Shaping a minibinder against the DNA mimic protein DMP19

The binder covers a patch on the DMP19 C-terminal domain-containing protein of Prosthecobacter with aromatic side chains at one end, a cluster of asparagines in the middle and basic residues at the other end. All structures and outcomes here are computed predictions, and real binding may differ.

Target sequence: MIPILSIQGLDLEDPYFIFKLADRIAESVNVDDTPESAERLQALPQPWRYIAPLVAYYNEVNNGGHHQYFWNTQGVYRDLVAEGLKYYRAEAFERNYDEALRLYRPDLYDIAQGASYEAYDQASRADRFDQQDRCFYATRPKLTEVLSKEVREGKDGYQ

Starting binder, 92 residues: MSEEIKNSELSEIILEAAEEAEDAKELARLIKERAPGVSADRVEAVLPAIKFGSKDEQLEEFKRNMGLKSKDEVEKIMREALREYEEILEEE

Backbone model:
Amino acid sequence: MIPILSIQGLDLEDPYFIFKLADRIAESVNVDDTPESAERLQALPQPWRYIAPLVAYYNEVNNGGHHQYFWNTQGVYRDLVAEGLKYYRAEAFERNYDEALRLYRPDLYDIAQGASYEAYDQASRADRFDQQDRCFYATRPKLTEVLSKEVREGKDGYQ
Amino acid sequence: MSEEIKNSELSEIILEAAEEAEDAKELARLIKERAPGVSADRVEAVLPAIKFGSKDEQLEEFKRNMGLKSKDEVEKIMREALREYEEILEEE
Repeated sequence: MIPILSIQGLDLEDPYFIFKLADRIAESVNVDDTPESAERLQALPQPWRYIAPLVAYYNEVNNGGHHQYFWNTQGVYRDLVAEGLKYYRAEAFERNYDEALRLYRPDLYDIAQGASYEAYDQASRADRFDQQDRCFYATRPKLTEVLSKEVREGKDGYQ
Repeated sequence: MSEEIKNSELSEIILEAAEEAEDAKELARLIKERAPGVSADRVEAVLPAIKFGSKDEQLEEFKRNMGLKSKDEVEKIMREALREYEEILEEE
């Protein structure tokens, strides 16, 4: 079954169009932050594959930092985000993400490997990803602007 | 002196300001007052995370505080607040 993959009905001049597109894609494949969600996303054509993971990454970091991103997604999209940053040539974001991955610890973030909310919550106060968070929101163009430009310029390939 | 407020702290400031603000102009003024030195570009990055982020609780709290009933109204208020914030910064 091919999900609905189209920009039809979205206003490309809307500053929020990329977020709405990400929501549409996530709904189409029933993203629920499980390994099965990553598999469903990986089955999409390559440019569609990365939009929802990258937008989710962007929103999680801006809302609560890399600490929150790793906890809320349980690492399910970890590889998809890295691949997507490379695919869209977001080199500064890619380098920073690689540094964040070096600081990632399964015992703090992966419930299946023994992480607990109490340990996670207490670890948030140590500001483990402070440098990566600050680099993230100082980097220009913003990640969503990179994605928006790619979709606008390649819109016929997204219909 | 040189350390900037984090986007997570800005997000909390915005939600708290929404408890008091009655419209986008007041919201923008309160953000400026409570997060001095924050560029419009950073406010622009943080606002959509409230609407499109993983925390439905934040979105519902924002809607309740601002007296909004739909995601479209939230989006409109966020665009207006950003515009008002830009205007405040231009006056400085």

Each trial makes its swaps in the working design, the best binder so far, and is compared with it. Swapped residues always belong to the binder.

In terms of predicted binding, Asn7Leu/Val46Ile is a large step backward from the working design. Asn7, in helix 1, hydrogen-bonds to target Asn62 and rests against target Tyr137, while Val46 only grazes Asn62. The variant has no reliable pose. Leucine cannot make that hydrogen bond, though either swap could be responsible.

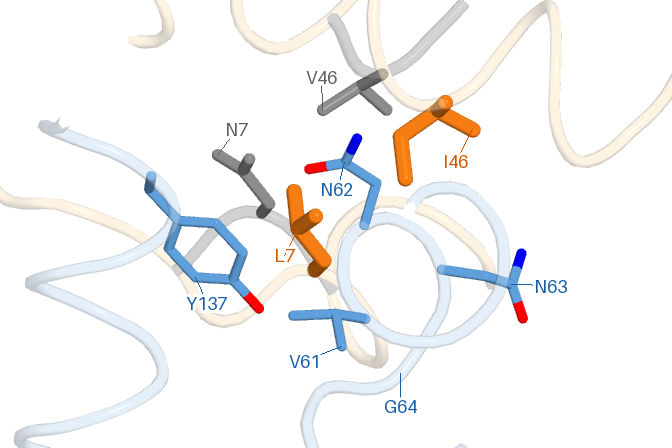
Asn7Leu/Val46Ile near target Asn62 and Tyr137, with old side chains gray, new ones orange and target residues blue. Dashes in these pictures mark polar contacts in a single prediction; some don't hold up in repeat predictions, and the text doesn't count them.

Predicted affinity following Asn7Tyr/Ser11Arg turns out much lower. Two small side chains that hydrogen-bond to target Asn62 and Asn63 become bulky ones, and the model cannot place the binder with confidence. Crowding at the asparagine cluster is a plausible cause.

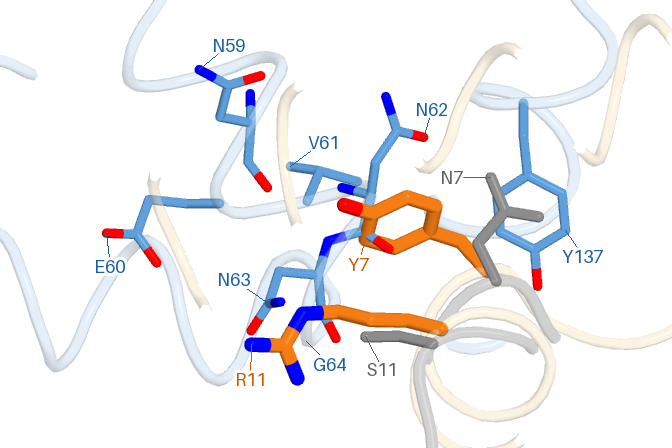
Asn7Tyr/Ser11Arg laid onto the earlier pose, near target Asn62, Asn63 and Tyr137.

Once Glu44Ala/Phe52Ile is in the sequence, affinity is expected to fall sharply. In helix 3, Glu44 forms a salt bridge with target Lys142, and Phe52 lies against target Tyr16, Phe19 and Lys20. Removing both the charge and the flat ring leaves no dependable pose.

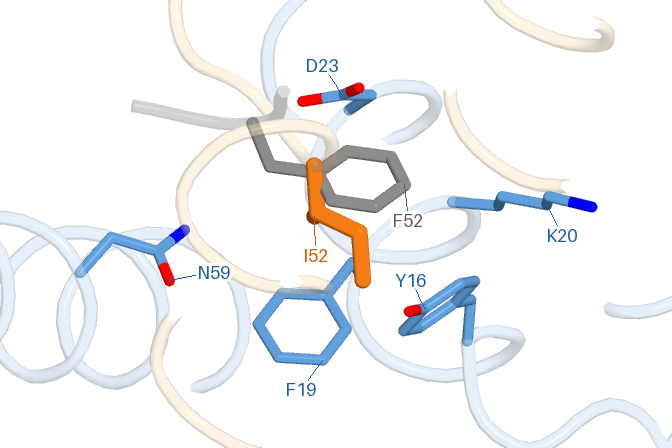
Phe52Ile laid onto the earlier pose, beside target Tyr16, Phe19 and Lys20.

For modelled binding, Arg42Ile/Phe52Trp is a major setback. Arg42 leans on target Tyr137, which the shorter isoleucine may not reach, and tryptophan may be too broad for the site Phe52 fills. With the pose uncertain, neither explanation can be checked.

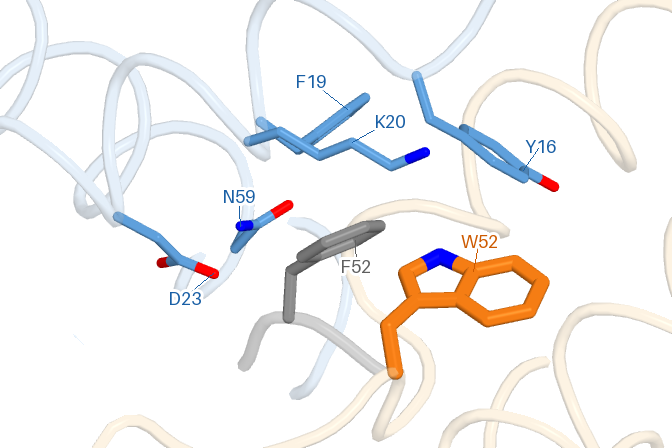
Phe52Trp laid onto the earlier pose, beside target Tyr16, Phe19 and Lys20.

Computed affinity after Asp41Asn/Arg42Gln is far lower. Asp41 pairs with both Arg140 and Lys142 of the target, and asparagine keeps its shape without its charge. Lost attraction may explain why no convincing pose emerges, although the neighbor of target Tyr137 changes too.

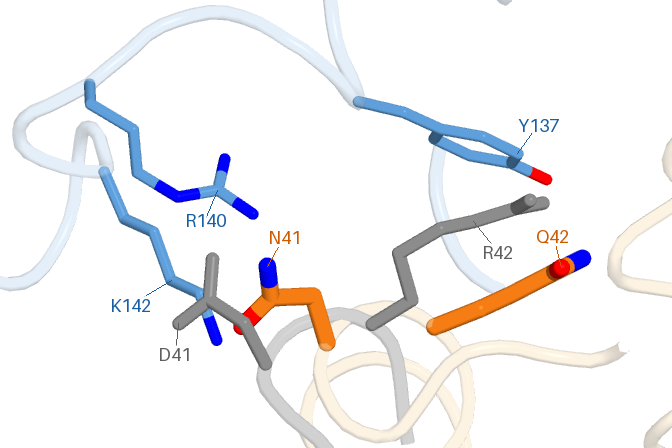
Asp41Asn/Arg42Gln near target Tyr137, Arg140 and Lys142.

With Gln58Phe/Glu75Asp in place, binding is predicted to be much weaker. Gln58, in helix 4, hydrogen-bonds to target Asn63, which phenylalanine cannot do. Glu75, in helix 5, touches target Tyr16 and pairs with Lys20, a longer reach for aspartate. The variant's placement is unresolved.

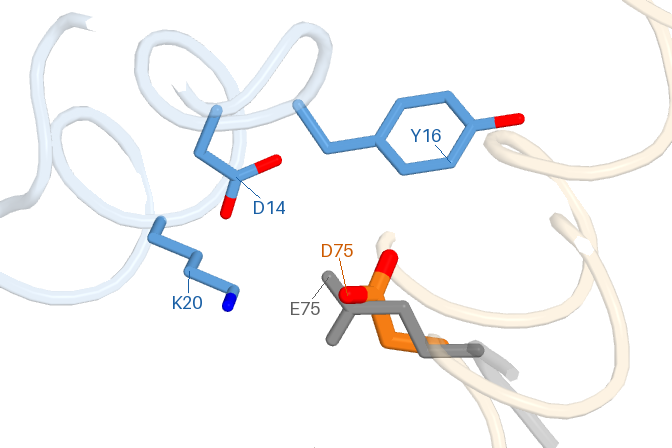
Glu75Asp near target Asp14, Tyr16 and Lys20.

In predicted binding, Ala49Lys/Phe52Tyr falls far behind the working design. Ala49 fits against target Asn59 and Asn63, where a long, charged lysine may lack room, and tyrosine adds a hydroxyl to a packed ring. Again no pose can be trusted.

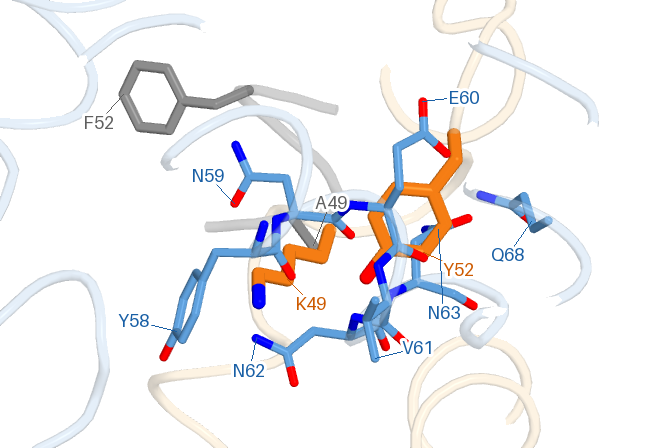
Ala49Lys/Phe52Tyr laid onto the earlier pose, near target Asn59, Asn62 and Asn63.

Predicted affinity following Glu4Asp/Met78Ile turns out higher. Loop residue 4 keeps its backbone hydrogen bond to target Arg134. In helix 5, Ile78 packs against target Tyr16, which methionine only brushed, and binder Arg79 joins it. Better cover of this ring may outweigh the contacts that binder Arg42 and Ala49 lose with target Tyr137 and Asn63, respectively. Both swaps enter the working design.

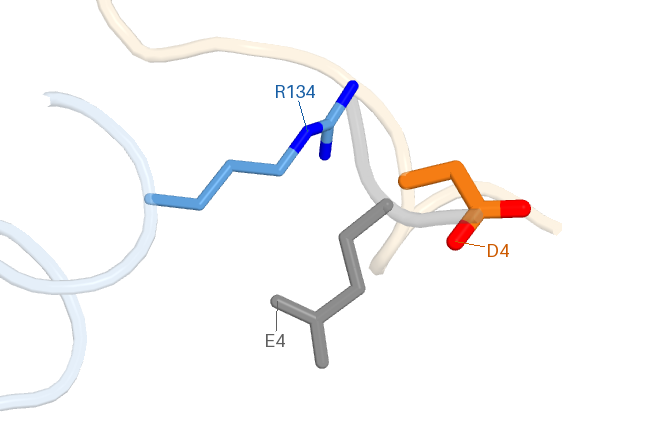
Glu4Asp beside target Arg134.

Once Ser11Val/Lys55Asn is in the sequence, affinity is expected to rise. Valine trades serine's hydrogen bond to target Asn63 for light contact with Asn62 and Asn63. Loop residue 55, already marginal, stops touching the target consistently, and binder Glu44 approaches the like charge of target Glu145. These contacts do not explain the gain. Both swaps are kept.

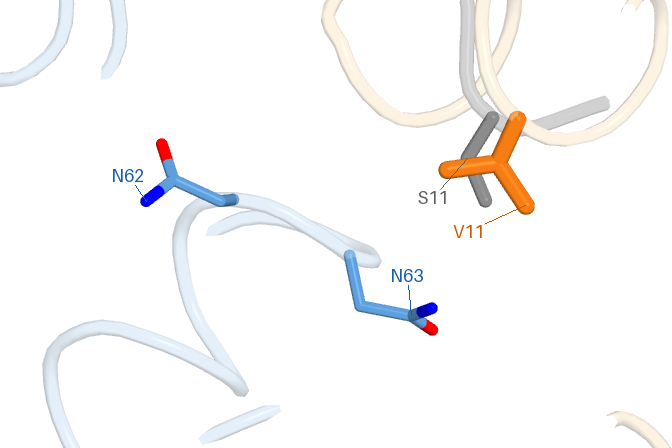
Ser11Val beside target Asn62 and Asn63.

In terms of modelled binding, Phe52Tyr/Gln58Phe is a long step backward. It puts a hydroxyl on the ring facing target Tyr16 and Phe19, removes the amide that bonds to target Asn63, and yields no reliable pose. Each swap has appeared in another losing pair, but neither is tested alone.

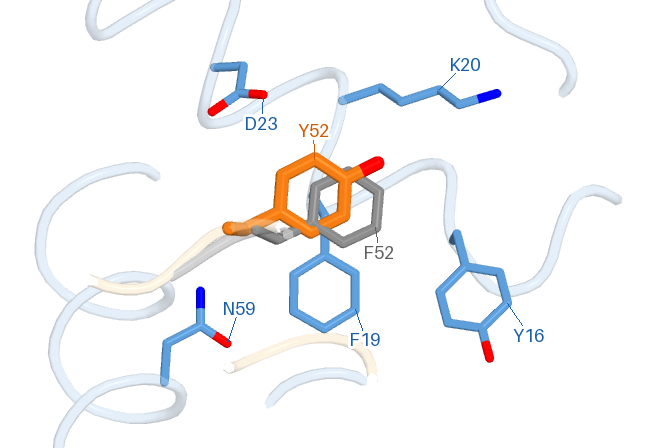
Phe52Tyr beside target Tyr16, Phe19 and Lys20.

Computed affinity following Ser8Thr/Val11Ile is much lower. Thr8 still meets target Gly64, and Ile11 presses on target Asn63. However, binder Pro48 loses target Phe19 and binder Ala49 loses target Asn59. Two extra methyl groups on helix 1 may be enough to lever helix 3 away.

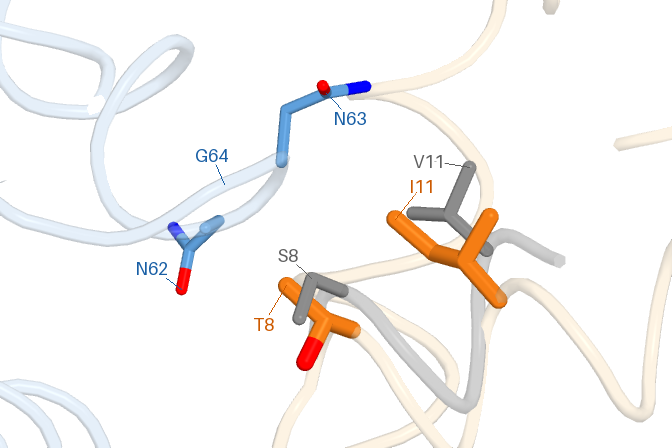
Ser8Thr/Val11Ile near target Asn62, Asn63 and Gly64.

With Asp4Glu/Pro48Val, affinity is predicted to be higher. The restored Glu4 adds a salt bridge to target Arg134. Val48 covers target Tyr16 and Phe19 as proline did, but also supplies the backbone NH that a helix normally uses. Helix 3 appears to reseat: Glu44 hydrogen-bonds to target Tyr16 and moves away from target Glu145, while Ala45 and Ala49 meet target Asn62. The backbone of Phe52 gives up its bond to target Asn59. This pair is carried forward.

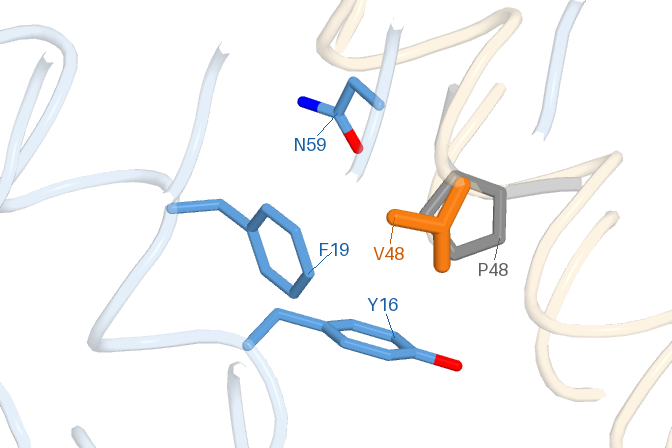
Pro48Val beside target Tyr16, Phe19 and Asn59.

For predicted binding, Ala45Gly/Val48Pro is a large loss. Glycine removes the methyl group touching target Asn62, and proline replaces the valine on target Tyr16 and Phe19. Both tend to destabilize helices, which may be why the pose becomes uncertain.

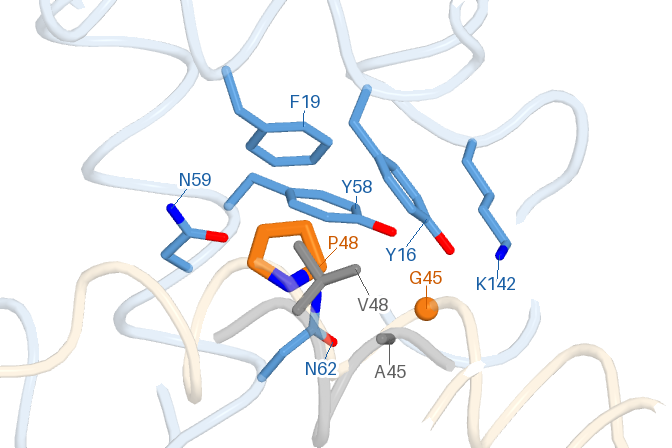
Ala45Gly/Val48Pro laid onto the earlier pose, near target Tyr16, Phe19 and Asn62.

Modelled affinity following Ala40Leu/Val48Pro turns out far lower. Position 40 makes no lasting target contact with either side chain. Pro48 keeps target Tyr16 but not Phe19. The Phe52 backbone bond returns, yet binder Glu44 loses target Tyr16 and binder Ala49 loses target Asn59 and Asn62.

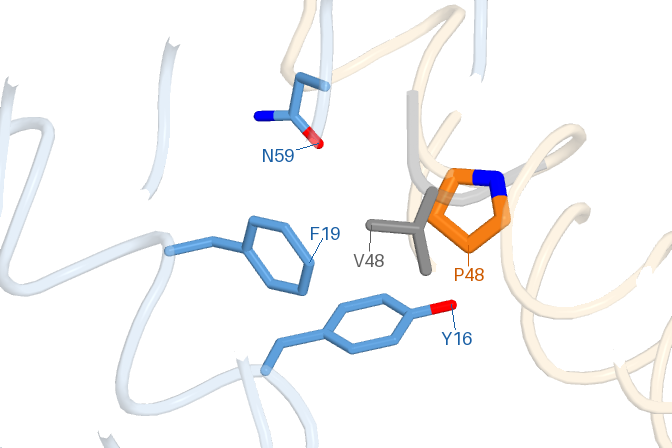
Val48Pro beside target Tyr16, Phe19 and Asn59.

Once Ala24Gly/Val48Pro is in the sequence, affinity is expected to drop steeply. Position 24, in helix 2, is away from the interface. Pro48 again misses target Phe19, and binder Arg42, Glu44 and Ala49 each lose a contact, despite new backbone bonds from Glu3 and Phe52. Three losses with different partners implicate proline, though it is never isolated.

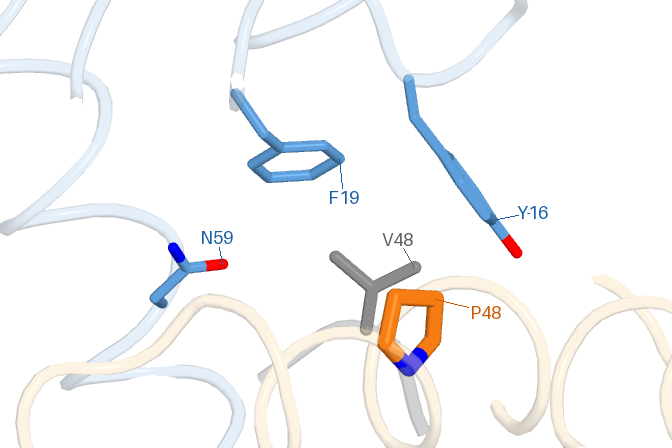
Val48Pro near target Tyr16, Phe19 and Asn59.

In terms of computed binding, Ala45Val/Arg79Tyr is well behind the working design. Val45 keeps target Asn62 and adds Lys142. Arg79 had paired with target Asp14 and lain against Pro15 and Tyr16, whereas tyrosine holds no steady contact. That loss seems the likelier cause, although binder Glu4 and Arg42 also give up contacts.

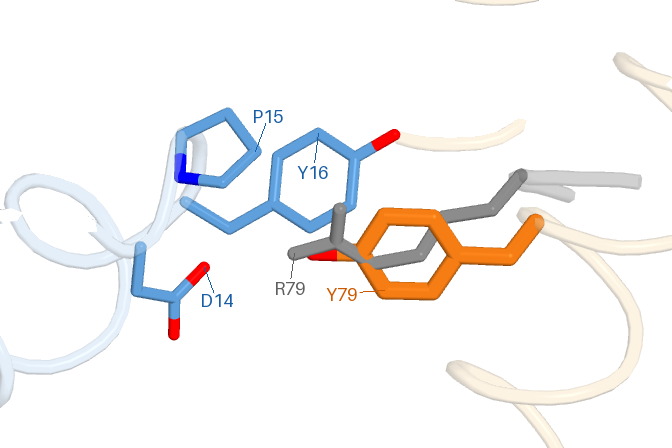
Arg79Tyr near target Asp14, Pro15 and Tyr16.

Predicted affinity following Met1Ala/Leu82Met is essentially unchanged. Met1 and Leu82 only skim target Arg134 and Tyr16, respectively, and their replacements make no regular contact. Binder Glu4 loses its backbone bond and Ala49 loses target Asn62, apparently at little cost. The working design stays as it is.

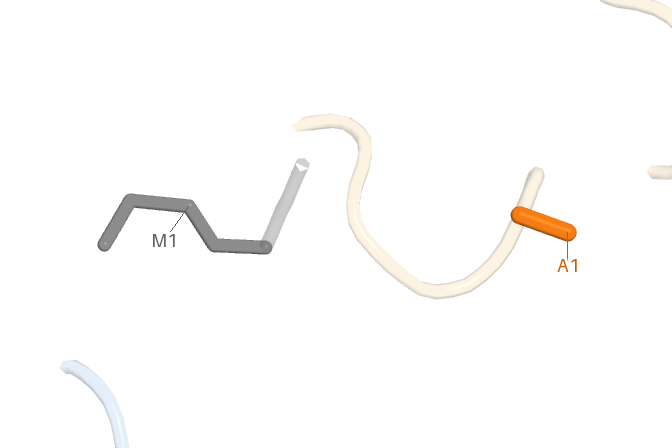
Met1Ala, with the old binder laid onto the new pose and no target residue close enough to draw.

With Asn7His/Asp41Glu in place, affinity is predicted to be much lower. His7 still packs on target Asn62 and Tyr137, but the hydrogen bonds to both disappear. Glu41 keeps the salt bridge to target Arg140 and loses the one to Lys142. Binder Glu4 and Arg42 also shed contacts. These similar side chains seem to preserve packing while spoiling polar geometry.

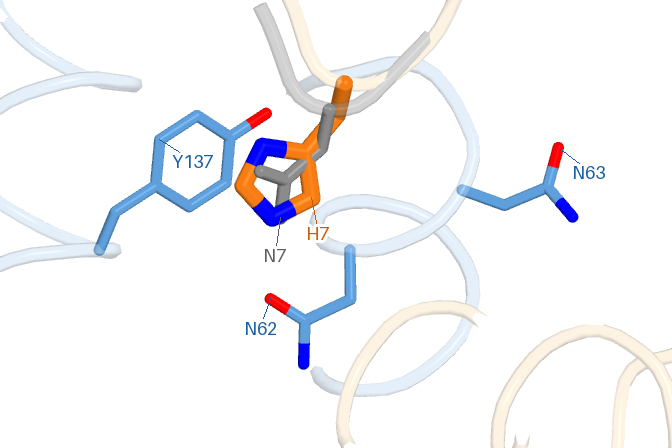
Asn7His beside target Asn62, Asn63 and Tyr137.

The best design carries Ser11Val/Pro48Val/Lys55Asn/Met78Ile, with position 4 back at glutamate. It has a confidently modelled interface and is predicted to bind far better than the start.

Final binder: MSEEIKNSELVEIILEAAEEAEDAKELARLIKERAPGVSADRVEAVLVAIKFGSNDEQLEEFKRNMGLKSKDEVEKIIREALREYEEILEEE

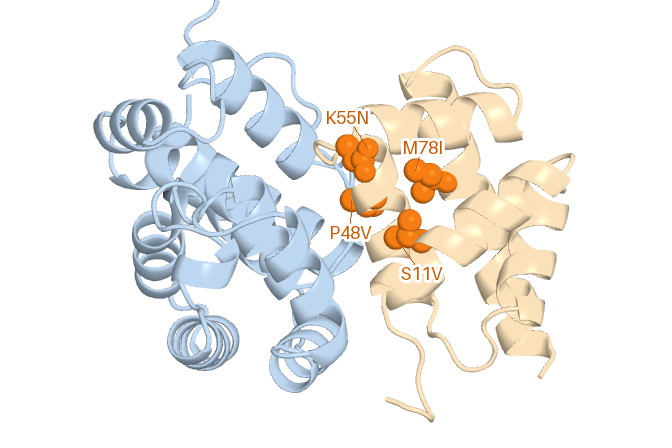
The final complex, with the target pale blue, the binder pale orange and side chains that differ from the start as orange spheres.

The predictions favor hydrophobic cover of target Tyr16 and Phe19 by binder Val48 and Phe52, with Ile78 near Tyr16. Against the target's asparagines, they favor compact binder side chains, Val11, Ala45 and Ala49, alongside the hydrogen-bonding amides of Asn7 and Gln58. Around the rim they favor complementary charges: binder Glu4 for target Arg134, Asp41 for Arg140 and Lys142, Glu44 for Lys142, Glu75 for Lys20 and Arg79 for Asp14.

Because every swap comes paired, individual preferences remain inferences. The predictions argue against proline at binder position 48, replacing Asn7 or Phe52, adding bulk against the asparagine cluster, and changing the charge or reach of Asp41 or Arg79.